# Side-chain swaps in a nanobody against a DUF1292 protein

The target is a DUF1292 domain-containing protein from Eubacteriales, and the sequence used may be just one domain of it.

Target sequence: MEEYEVIRIPVSDGTEKEFAIMDTFTVEEKHYMAVSLIEEDEIQEGVYLYRYRDAEDGDIVVEQITEPAEYKRVSRAYEAR

Starting nanobody (VHH): QVQLVESGGGLVQAGGSLRLSCAASGSTFRSYVIGWYRQAPGKQRDFLAVINIFGGTNYADSVKGRFTISRDNAKNTAYLQMNSLKVEDTAVYYCAARESNSGDEIYWGQGTQVTVSS

In silico complex, binder last:
Amino acid sequence: MEEYEVIRIPVSDGTEKEFAIMDTFTVEEKHYMAVSLIEEDEIQEGVYLYRYRDAEDGDIVVEQITEPAEYKRVSRAYEAR
Amino acid sequence: QVQLVESGGGLVQAGGSLRLSCAASGSTFRSYVIGWYRQAPGKQRDFLAVINIFGGTNYADSVKGRFTISRDNAKNTAYLQMNSLKVEDTAVYYCAARESNSGDEIYWGQGTQVTVSS
Repeated sequence: MEEYEVIRIPVSDGTEKEFAIMDTFTVEEKHYMAVSLIEEDEIQEGVYLYRYRDAEDGDIVVEQITEPAEYKRVSRAYEAR
Repeated sequence: QVQLVESGGGLVQAGGSLRLSCAASGSTFRSYVIGWYRQAPGKQRDFLAVINIFGGTNYADSVKGRFTISRDNAKNTAYLQMNSLKVEDTAVYYCAARESNSGDEIYWGQGTQVTVSS
């Protein structure tokens, strides 16, 4: 099994979920990551895309991609990798 | 949980260089934010540098340009390259690890002494 970085991200129901980081990449000078949910120590099918930036304290600031055009553009970039 | 051991400290002349290592065991290193701190006798522990899970770094102003933090996830090790050392850099140096974006639990090493002589 490949080794993956793991990050916890707050989701819409107010809980934190654990994700494996599948890839990171840049589109138009913004940073994005592709992540897959981890449940019961297993990586689930499906990939979610988030924008991110570095925080000064070493955390990753995770932002949802809410604009459909941005999501489409980032999805195409991920698929081309 | 993770266990951290610092090494590479010692006596060095002002203007010299040292490379400190922080070896981790017991957990998945690549998911940890790694920091370096130092504490001189009678003073508070000072932040020096941090490296995130993607390799992004940040430095305290007092060491920017002289110190470089790095990590080697394959070796479960982080490093602090210290150049242009000054007598004022004399301290016990600590690495710290914490999971990115979660929990406040911070794991500390036992420290390594760096002494800079003039």

The site comprises strand residues of the target (V6 to P10, E16, I21, T24, Y52, D54 and G58 to V62) and acid-rich loop segments (E3 to E5, E56 and D57). Numbering is sequential along each chain and follows no antibody scheme.

All structures and binding outcomes here come from computation, not measurement. Every swap is in the binder, and each design is made from and compared with the working design, the best so far, initially the starting nanobody.

## G56->L and S102->G

Binder G56, in CDR2, grazes target D54, while S102, in CDR3, hydrogen-bonds to target R8. If we introduce G56->L and S102->G, we see far looser predicted binding. No reliable pose emerges, so contacts cannot explain the loss or assign it to either swap.

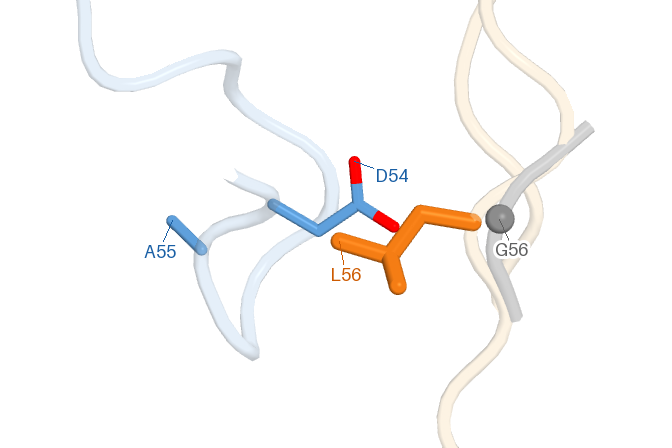
G56->L, laid onto the earlier pose near target D54 and A55, with the old side chain gray, the new one orange and target residues blue. The close-ups each come from a single predicted structure, whose polar contacts are dashed; the discussion ignores those that don't recur across predictions.

## T57->E, R98->K and D104->K

Binder R98, in CDR3, forms a salt bridge with target D59 and a hydrogen bond to the target's D57 backbone. T57 (CDR2) and D104 (CDR3) have no steady contacts. Against the target, T57->E, R98->K and D104->K make for a better predicted binder, which becomes the working design.

K98 keeps only the salt bridge, and E57 and K104 make no steady contact. CDR1 shifts, with binder R30 now bonding to the backbone of target Y4 instead of E3. No single swap can be credited.

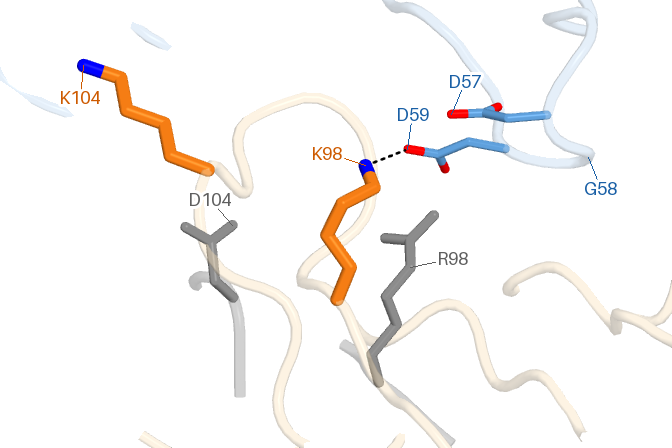
R98->K and D104->K, with target D57, G58 and D59.

## F54->L and N58->K

In CDR2, binder F54 rests against target I21, T24, M33, Y52 and I60, while N58 now only brushes target G58. For binding to the target, F54->L with N58->K is predicted to be beneficial, and both are carried forward.

L54 covers a smaller patch, target T24, Y52 and I60. K58 lies against target G58 and hydrogen-bonds to the target backbone at A55 and E56, and binder N52 gains a bond to the target's G58 backbone. Lysine plausibly suits this acidic loop, though the swaps' contributions cannot be separated.

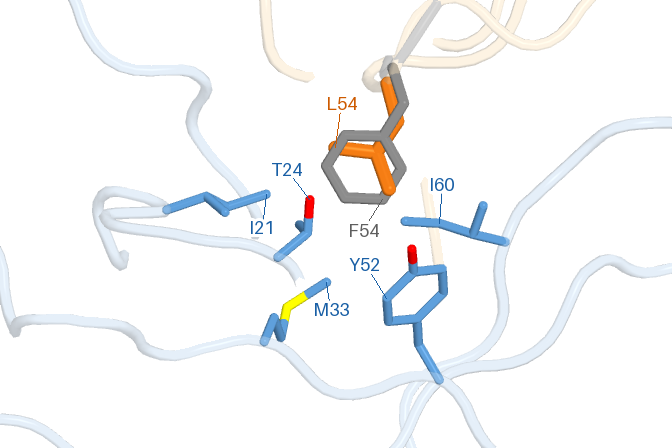
F54->L, with target I21, T24, M33, Y52 and I60.

## I53->T

Binder I53, in CDR2, packs against target I7. There is reason to expect that I53->T makes binding weaker, and it is not kept. Threonine only skims target E5, V6 and I60, and binder N52 loses its bond to target G58. A smaller, more polar side chain probably fills this hydrophobic spot poorly.

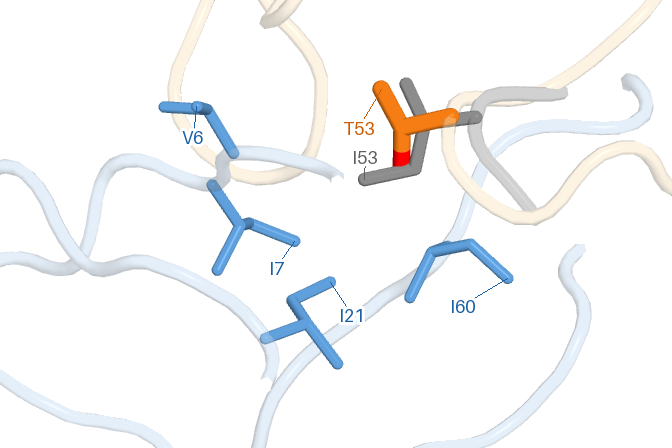
I53->T, with target V6, I7, I21 and I60.

## K98->R

Binder K98 pairs with target D59. Predicted binding with K98->R holds, and lysine stays. Arginine bridges to both D57 and D59 of the target without evident benefit. Either positive side chain seems adequate, which suggests that R98->K alone did not drive the earlier gain.

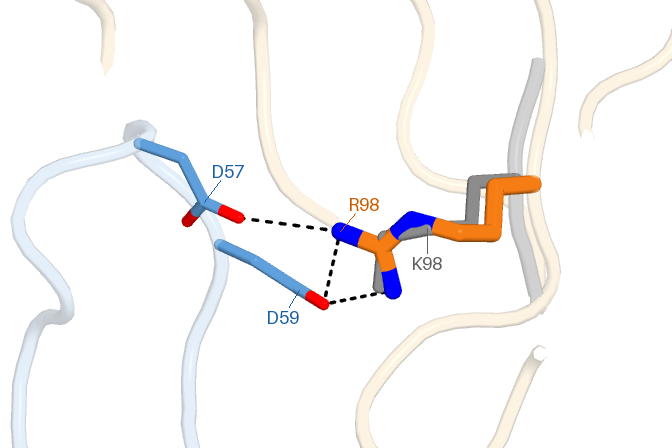
K98->R, with target D57 and D59.

## I53->L

Binder I53 again starts against target I7. If we introduce I53->L, we see steady predicted binding, and isoleucine is retained. Leucine contacts target I7 and I60, although binder N52 and S100 lose hydrogen bonds. Set beside the threonine result, this suggests that hydrophobic bulk matters more here than exact branching.

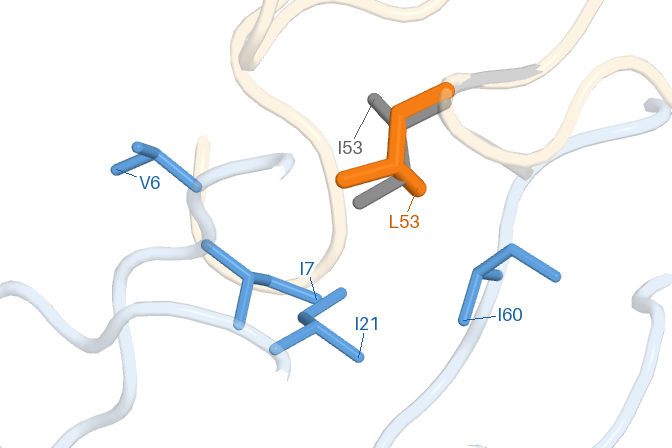
I53->L, with target V6, I7, I21 and I60.

## N52->L and N101->D

Binder N52 bonds to the target's G58 backbone and touches target I60. N101, in CDR3, packs against target I7 and V62, bonds to the target backbone at R8 and V62, and uses its own backbone to bond to target D59. Against the target, N52->L and N101->D make for a much worse predicted binder.

There is no dependable pose to inspect. Both swaps remove an amide that can donate hydrogen bonds, and aspartate adds negative charge near an acidic surface, so either could be responsible.

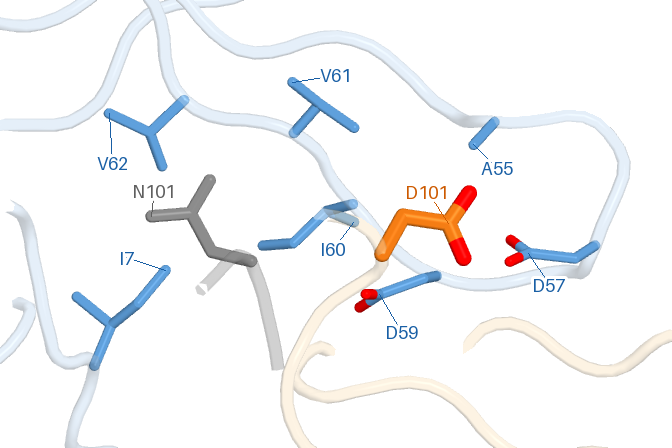
N101->D, laid onto the earlier pose near target I7, D57, D59, I60 and V62.

## S100->T and N101->G

Binder S100, in CDR3, hydrogen-bonds to target D59, and N101 links the target strands carrying R8 and V62. For binding to the target, S100->T with N101->G is predicted to be very harmful.

T100 settles against target I7 and I60 without the D59 bond, and G101 retains only its backbone bond to target D59. The missing polar links are a likely cause, though neither swap is isolated.

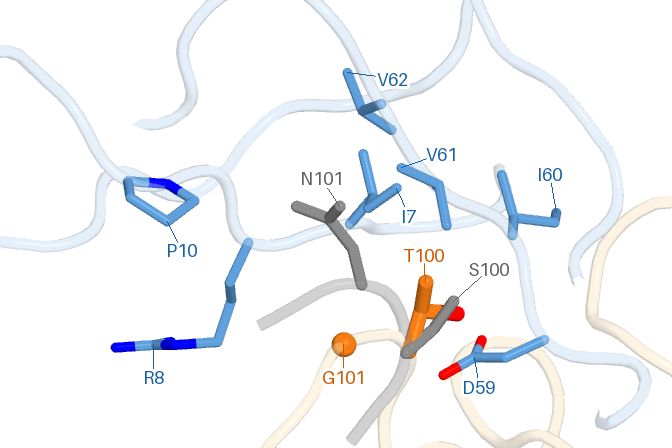
N101->G and S100->T, with target I7, R8, D59, I60 and V62.

## S100->E

The hydroxyl of binder S100 is a natural partner for the target D59 carboxylate it bonds to. There is reason to expect that S100->E makes binding far weaker. Glutamate packs against target I7, D59 and I60 and bonds to the I60 backbone, but places its negative charge beside D59. Repulsion in place of a hydrogen bond probably outweighs the added contact.

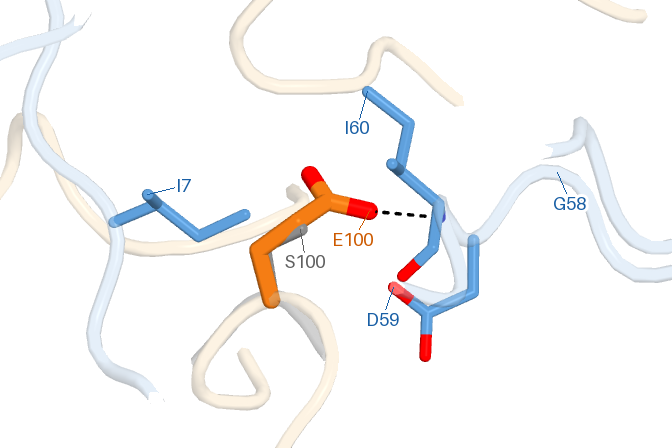
S100->E, with target I7, G58, D59 and I60.

## R30->T

Binder R30, in CDR1, lies against target E3 and V6, forms a salt bridge with E3 and bonds to the Y4 backbone. Predicted binding with R30->T improves, and this becomes the working design.

Threonine keeps only the Y4 bond, while binder S102 gains a bond to the target's R8 backbone. The salt bridge is evidently dispensable. A short polar residue may hold the target backbone at less cost in flexibility than a long arginine.

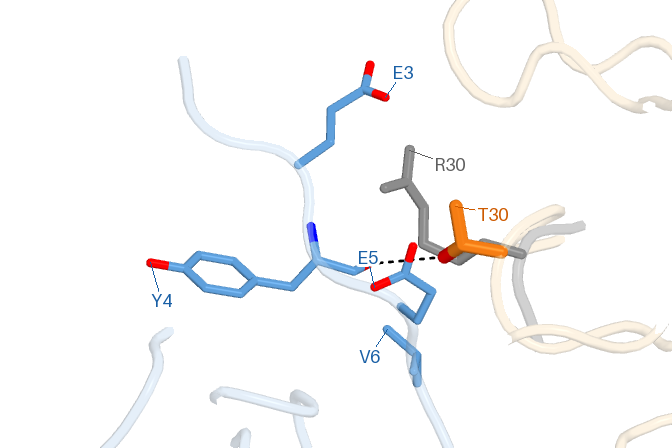
R30->T, with target E3, Y4, E5 and V6.

## T30->K and I53->R

Binder T30 holds the target's Y4 backbone, and I53 now contacts target I7 and I60. If we introduce T30->K and I53->R, we see far looser predicted binding. The model finds no convincing pose. Arginine may be ill suited to the hydrophobic spot despite the target's overall acidity, but lysine could also contribute.

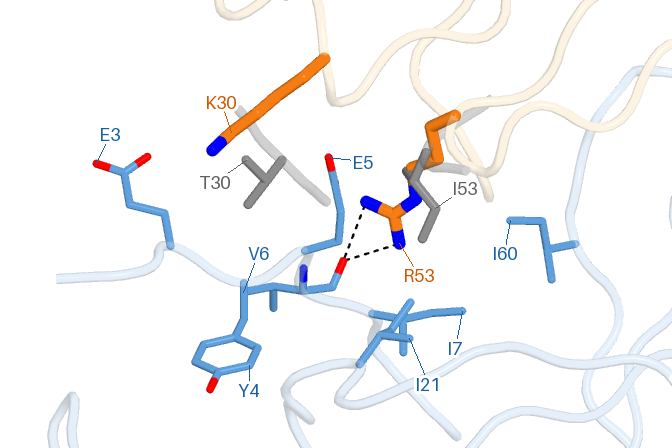
I53->R and T30->K, with target E3 to I7, I21 and I60.

## S31->R and S102->Y

Binder S31, in CDR1, touches target V6. S102 sits against target P10 and bonds to target E16 and the R8 backbone. Against the target, S31->R and S102->Y make for a worse predicted binder.

R31 gains a salt bridge with target E18 but approaches the like-charged target R8. Y102 lies on target P10 and E16 without serine's hydrogen bonds. Either the repulsion or the lost bonds could explain the decline.

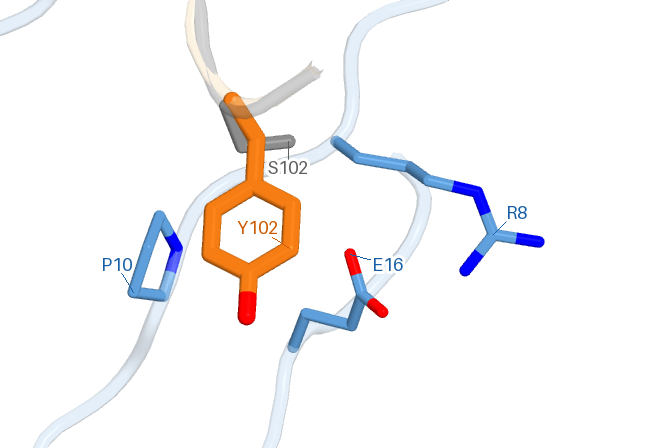
S102->Y, with target R8, P10 and E16.

## S31->D and N101->Y

Binder S31 contacts target V6, and N101 bonds to the target backbone at R8 and V62. For binding to the target, S31->D with N101->Y is predicted to be harmful.

D31 sits near the like-charged target E18. Y101 spreads over target I7, I9, V61 and V62 but gives up the R8 bond. Broader packing apparently fails to offset these changes. With target R8 and E18 both nearby, either charge at binder position 31 may meet repulsion.

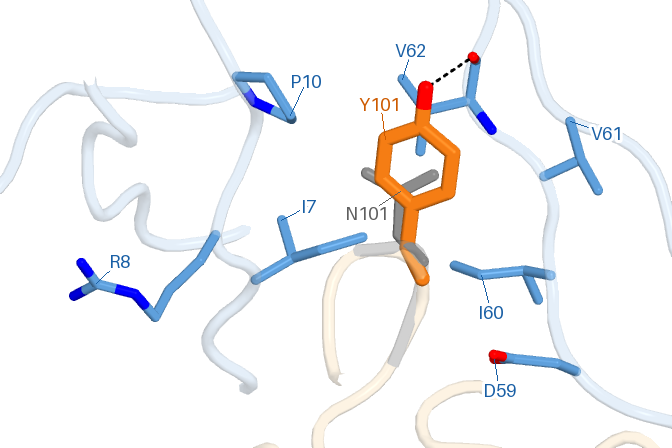
N101->Y, with target I7, R8, D59, V61 and V62.

## S31->W and L54->S

Binder S31 rests on target V6, and L54 on target T24, Y52 and I60. There is reason to expect that S31->W with L54->S makes binding far weaker.

W31 lies instead against target E5, I21 and T24, while S54 makes only glancing contacts. Binder T30, I53 and S100 lose their holds on target Y4, I7 and D59, respectively. Added bulk at one position and lost bulk at the other probably shift the pose.

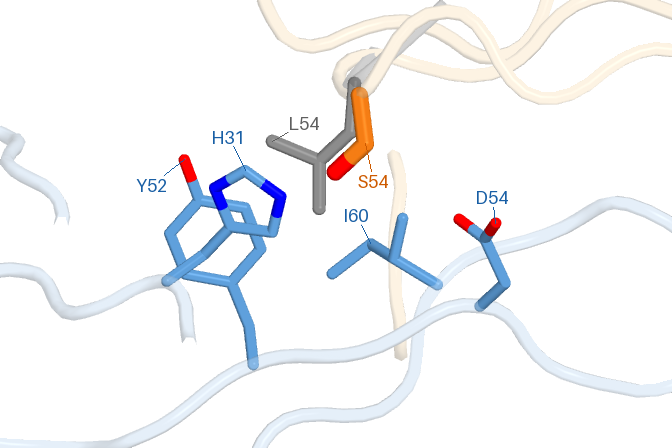
L54->S, with the old binder laid onto the new pose near target H31, Y52, D54 and I60.

## L54->M

Binder L54 occupies the patch formed by target T24, Y52 and I60. Predicted binding with L54->M worsens. Methionine touches the same residues, so local contacts do not explain the result, although binder T30 loses its bond to target Y4. The more flexible chain may seat less firmly.

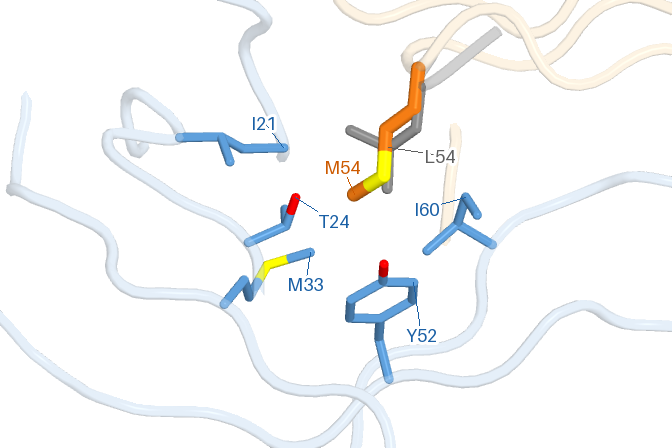
L54->M, with target I21, T24, M33, Y52 and I60.

## S31->R, L54->V and S102->Y

Binder S31 touches target V6, L54 covers target T24, Y52 and I60, and S102 engages target R8, P10 and E16. If we introduce S31->R, L54->V and S102->Y, we see far looser predicted binding.

R31 again faces both E18 and R8 of the target, Y102 loses the bond to target R8, and V54 falls short of target T24. The drop exceeds that with S31->R and S102->Y alone, suggesting that valine's shorter reach adds a cost.

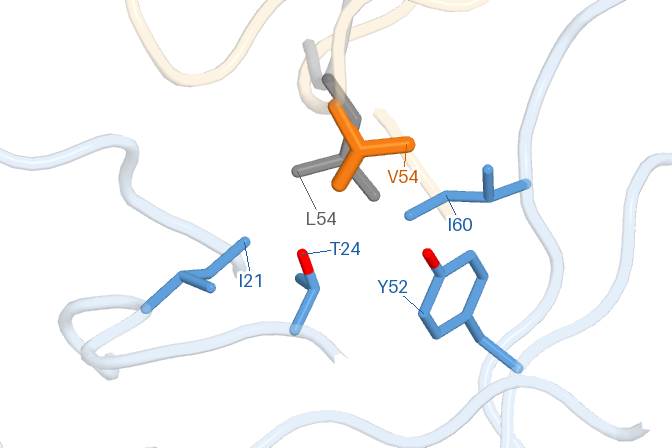
L54->V, with target I21, T24, Y52 and I60.

## V33->R, V50->K and L54->I

Binder V33 (CDR1) packs against target D59, V50 (CDR2) grazes target D57 and G58, and L54 fills its usual patch. Against the target, V33->R, V50->K and L54->I make for a much worse predicted binder.

R33 forms no salt bridge, K50 bonds to the target's D57 backbone, and I54 misses target T24. Binder N52 and K58 lose their bonds to target G58 and E56. The long side chains may crowd this loop, but the three effects are entangled.

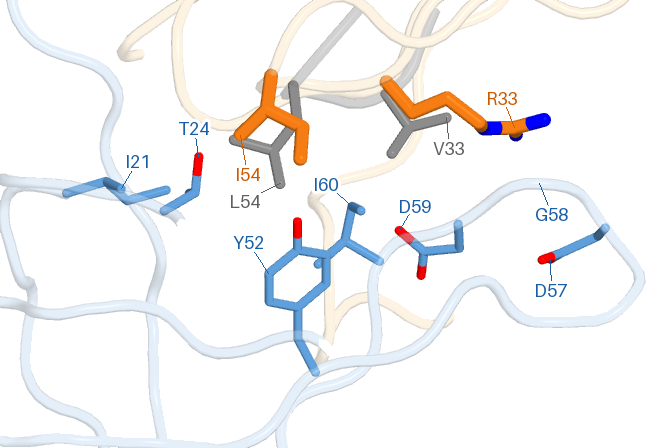
L54->I and V33->R, with target T24, Y52 and D57 to I60.

## T30->L and E99->D

Binder T30 bonds to the target's Y4 backbone, while E99, in CDR3, lightly touches target R8 and D59. For binding to the target, T30->L with E99->D is predicted to be very harmful. No trustworthy pose results. Leucine lacks threonine's hydroxyl, but the shortened acid could matter too.

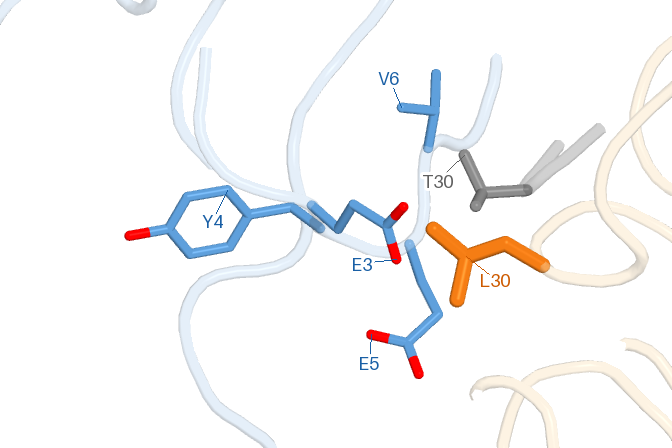
T30->L, with target E3, Y4, E5 and V6.

## L54->Y

Binder L54 sits against target T24, Y52 and I60. There is reason to expect that L54->Y makes binding far weaker. Tyrosine also reaches target I21 and M33, as the original phenylalanine did, but binder T30 and N52 lose their bonds to the target backbone. The larger, hydroxyl-bearing ring probably displaces the neighboring contacts.

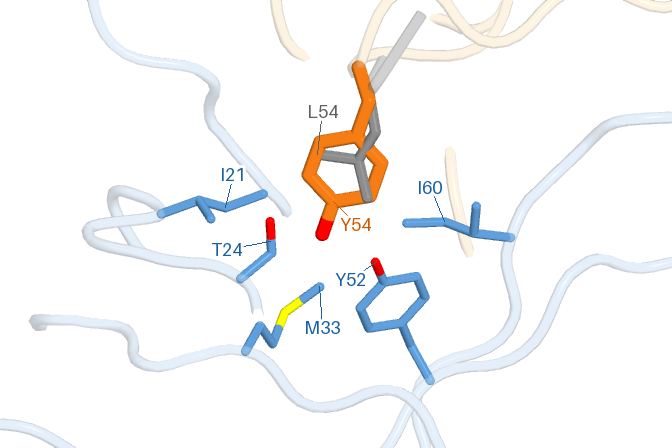
L54->Y, with target I21, T24, M33, Y52 and I60.

## The final design

The best design overall is the one obtained with R30->T, and it also carries F54->L, T57->E, N58->K, R98->K and D104->K. It is predicted to bind far better than the starting nanobody, with a confidently modelled interface.

Final sequence: QVQLVESGGGLVQAGGSLRLSCAASGSTFTSYVIGWYRQAPGKQRDFLAVINILGGEKYADSVKGRFTISRDNAKNTAYLQMNSLKVEDTAVYYCAAKESNSGKEIYWGQGTQVTVSS

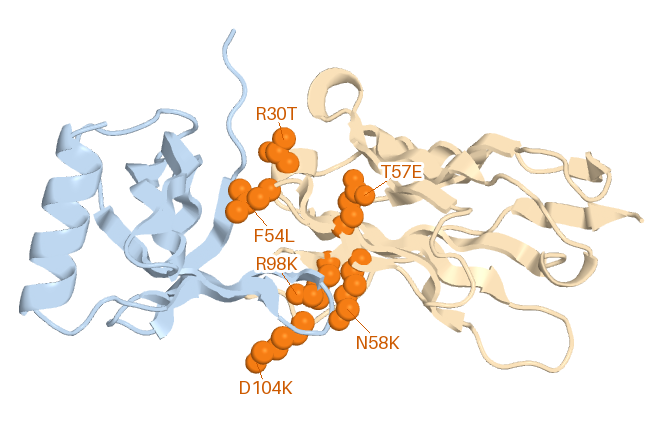
The whole final complex, with the target pale blue, the binder pale orange and side chains that differ from the start as orange spheres.

## What this target wants from a binder

The predictions favor medium-sized hydrophobic side chains in CDR2: isoleucine or leucine at binder position 53 against target I7 and I60, and leucine at 54 against target T24, Y52 and I60. Position 54 appears selective, since methionine and tyrosine each fare worse as lone swaps.

Around this core, they favor compact polar residues: binder T30 for the target's Y4 backbone, N52 for the G58 backbone, S100 for D59, N101 for the R8 and V62 backbones, and S102 for R8 and E16. Lysine or arginine at binder position 98 suits target D59, and lysine at 58 fits the target's E56 loop. Support for N52, K58, N101 and S102 comes only from combined swaps.

The predictions argue against an acid at binder position 100, a small polar residue at 53 and, less certainly, charge or bulk at 31. Extra salt bridges and wider packing do not by themselves improve predicted binding, and designs that give up hydrogen bonds to the target backbone often fare worse.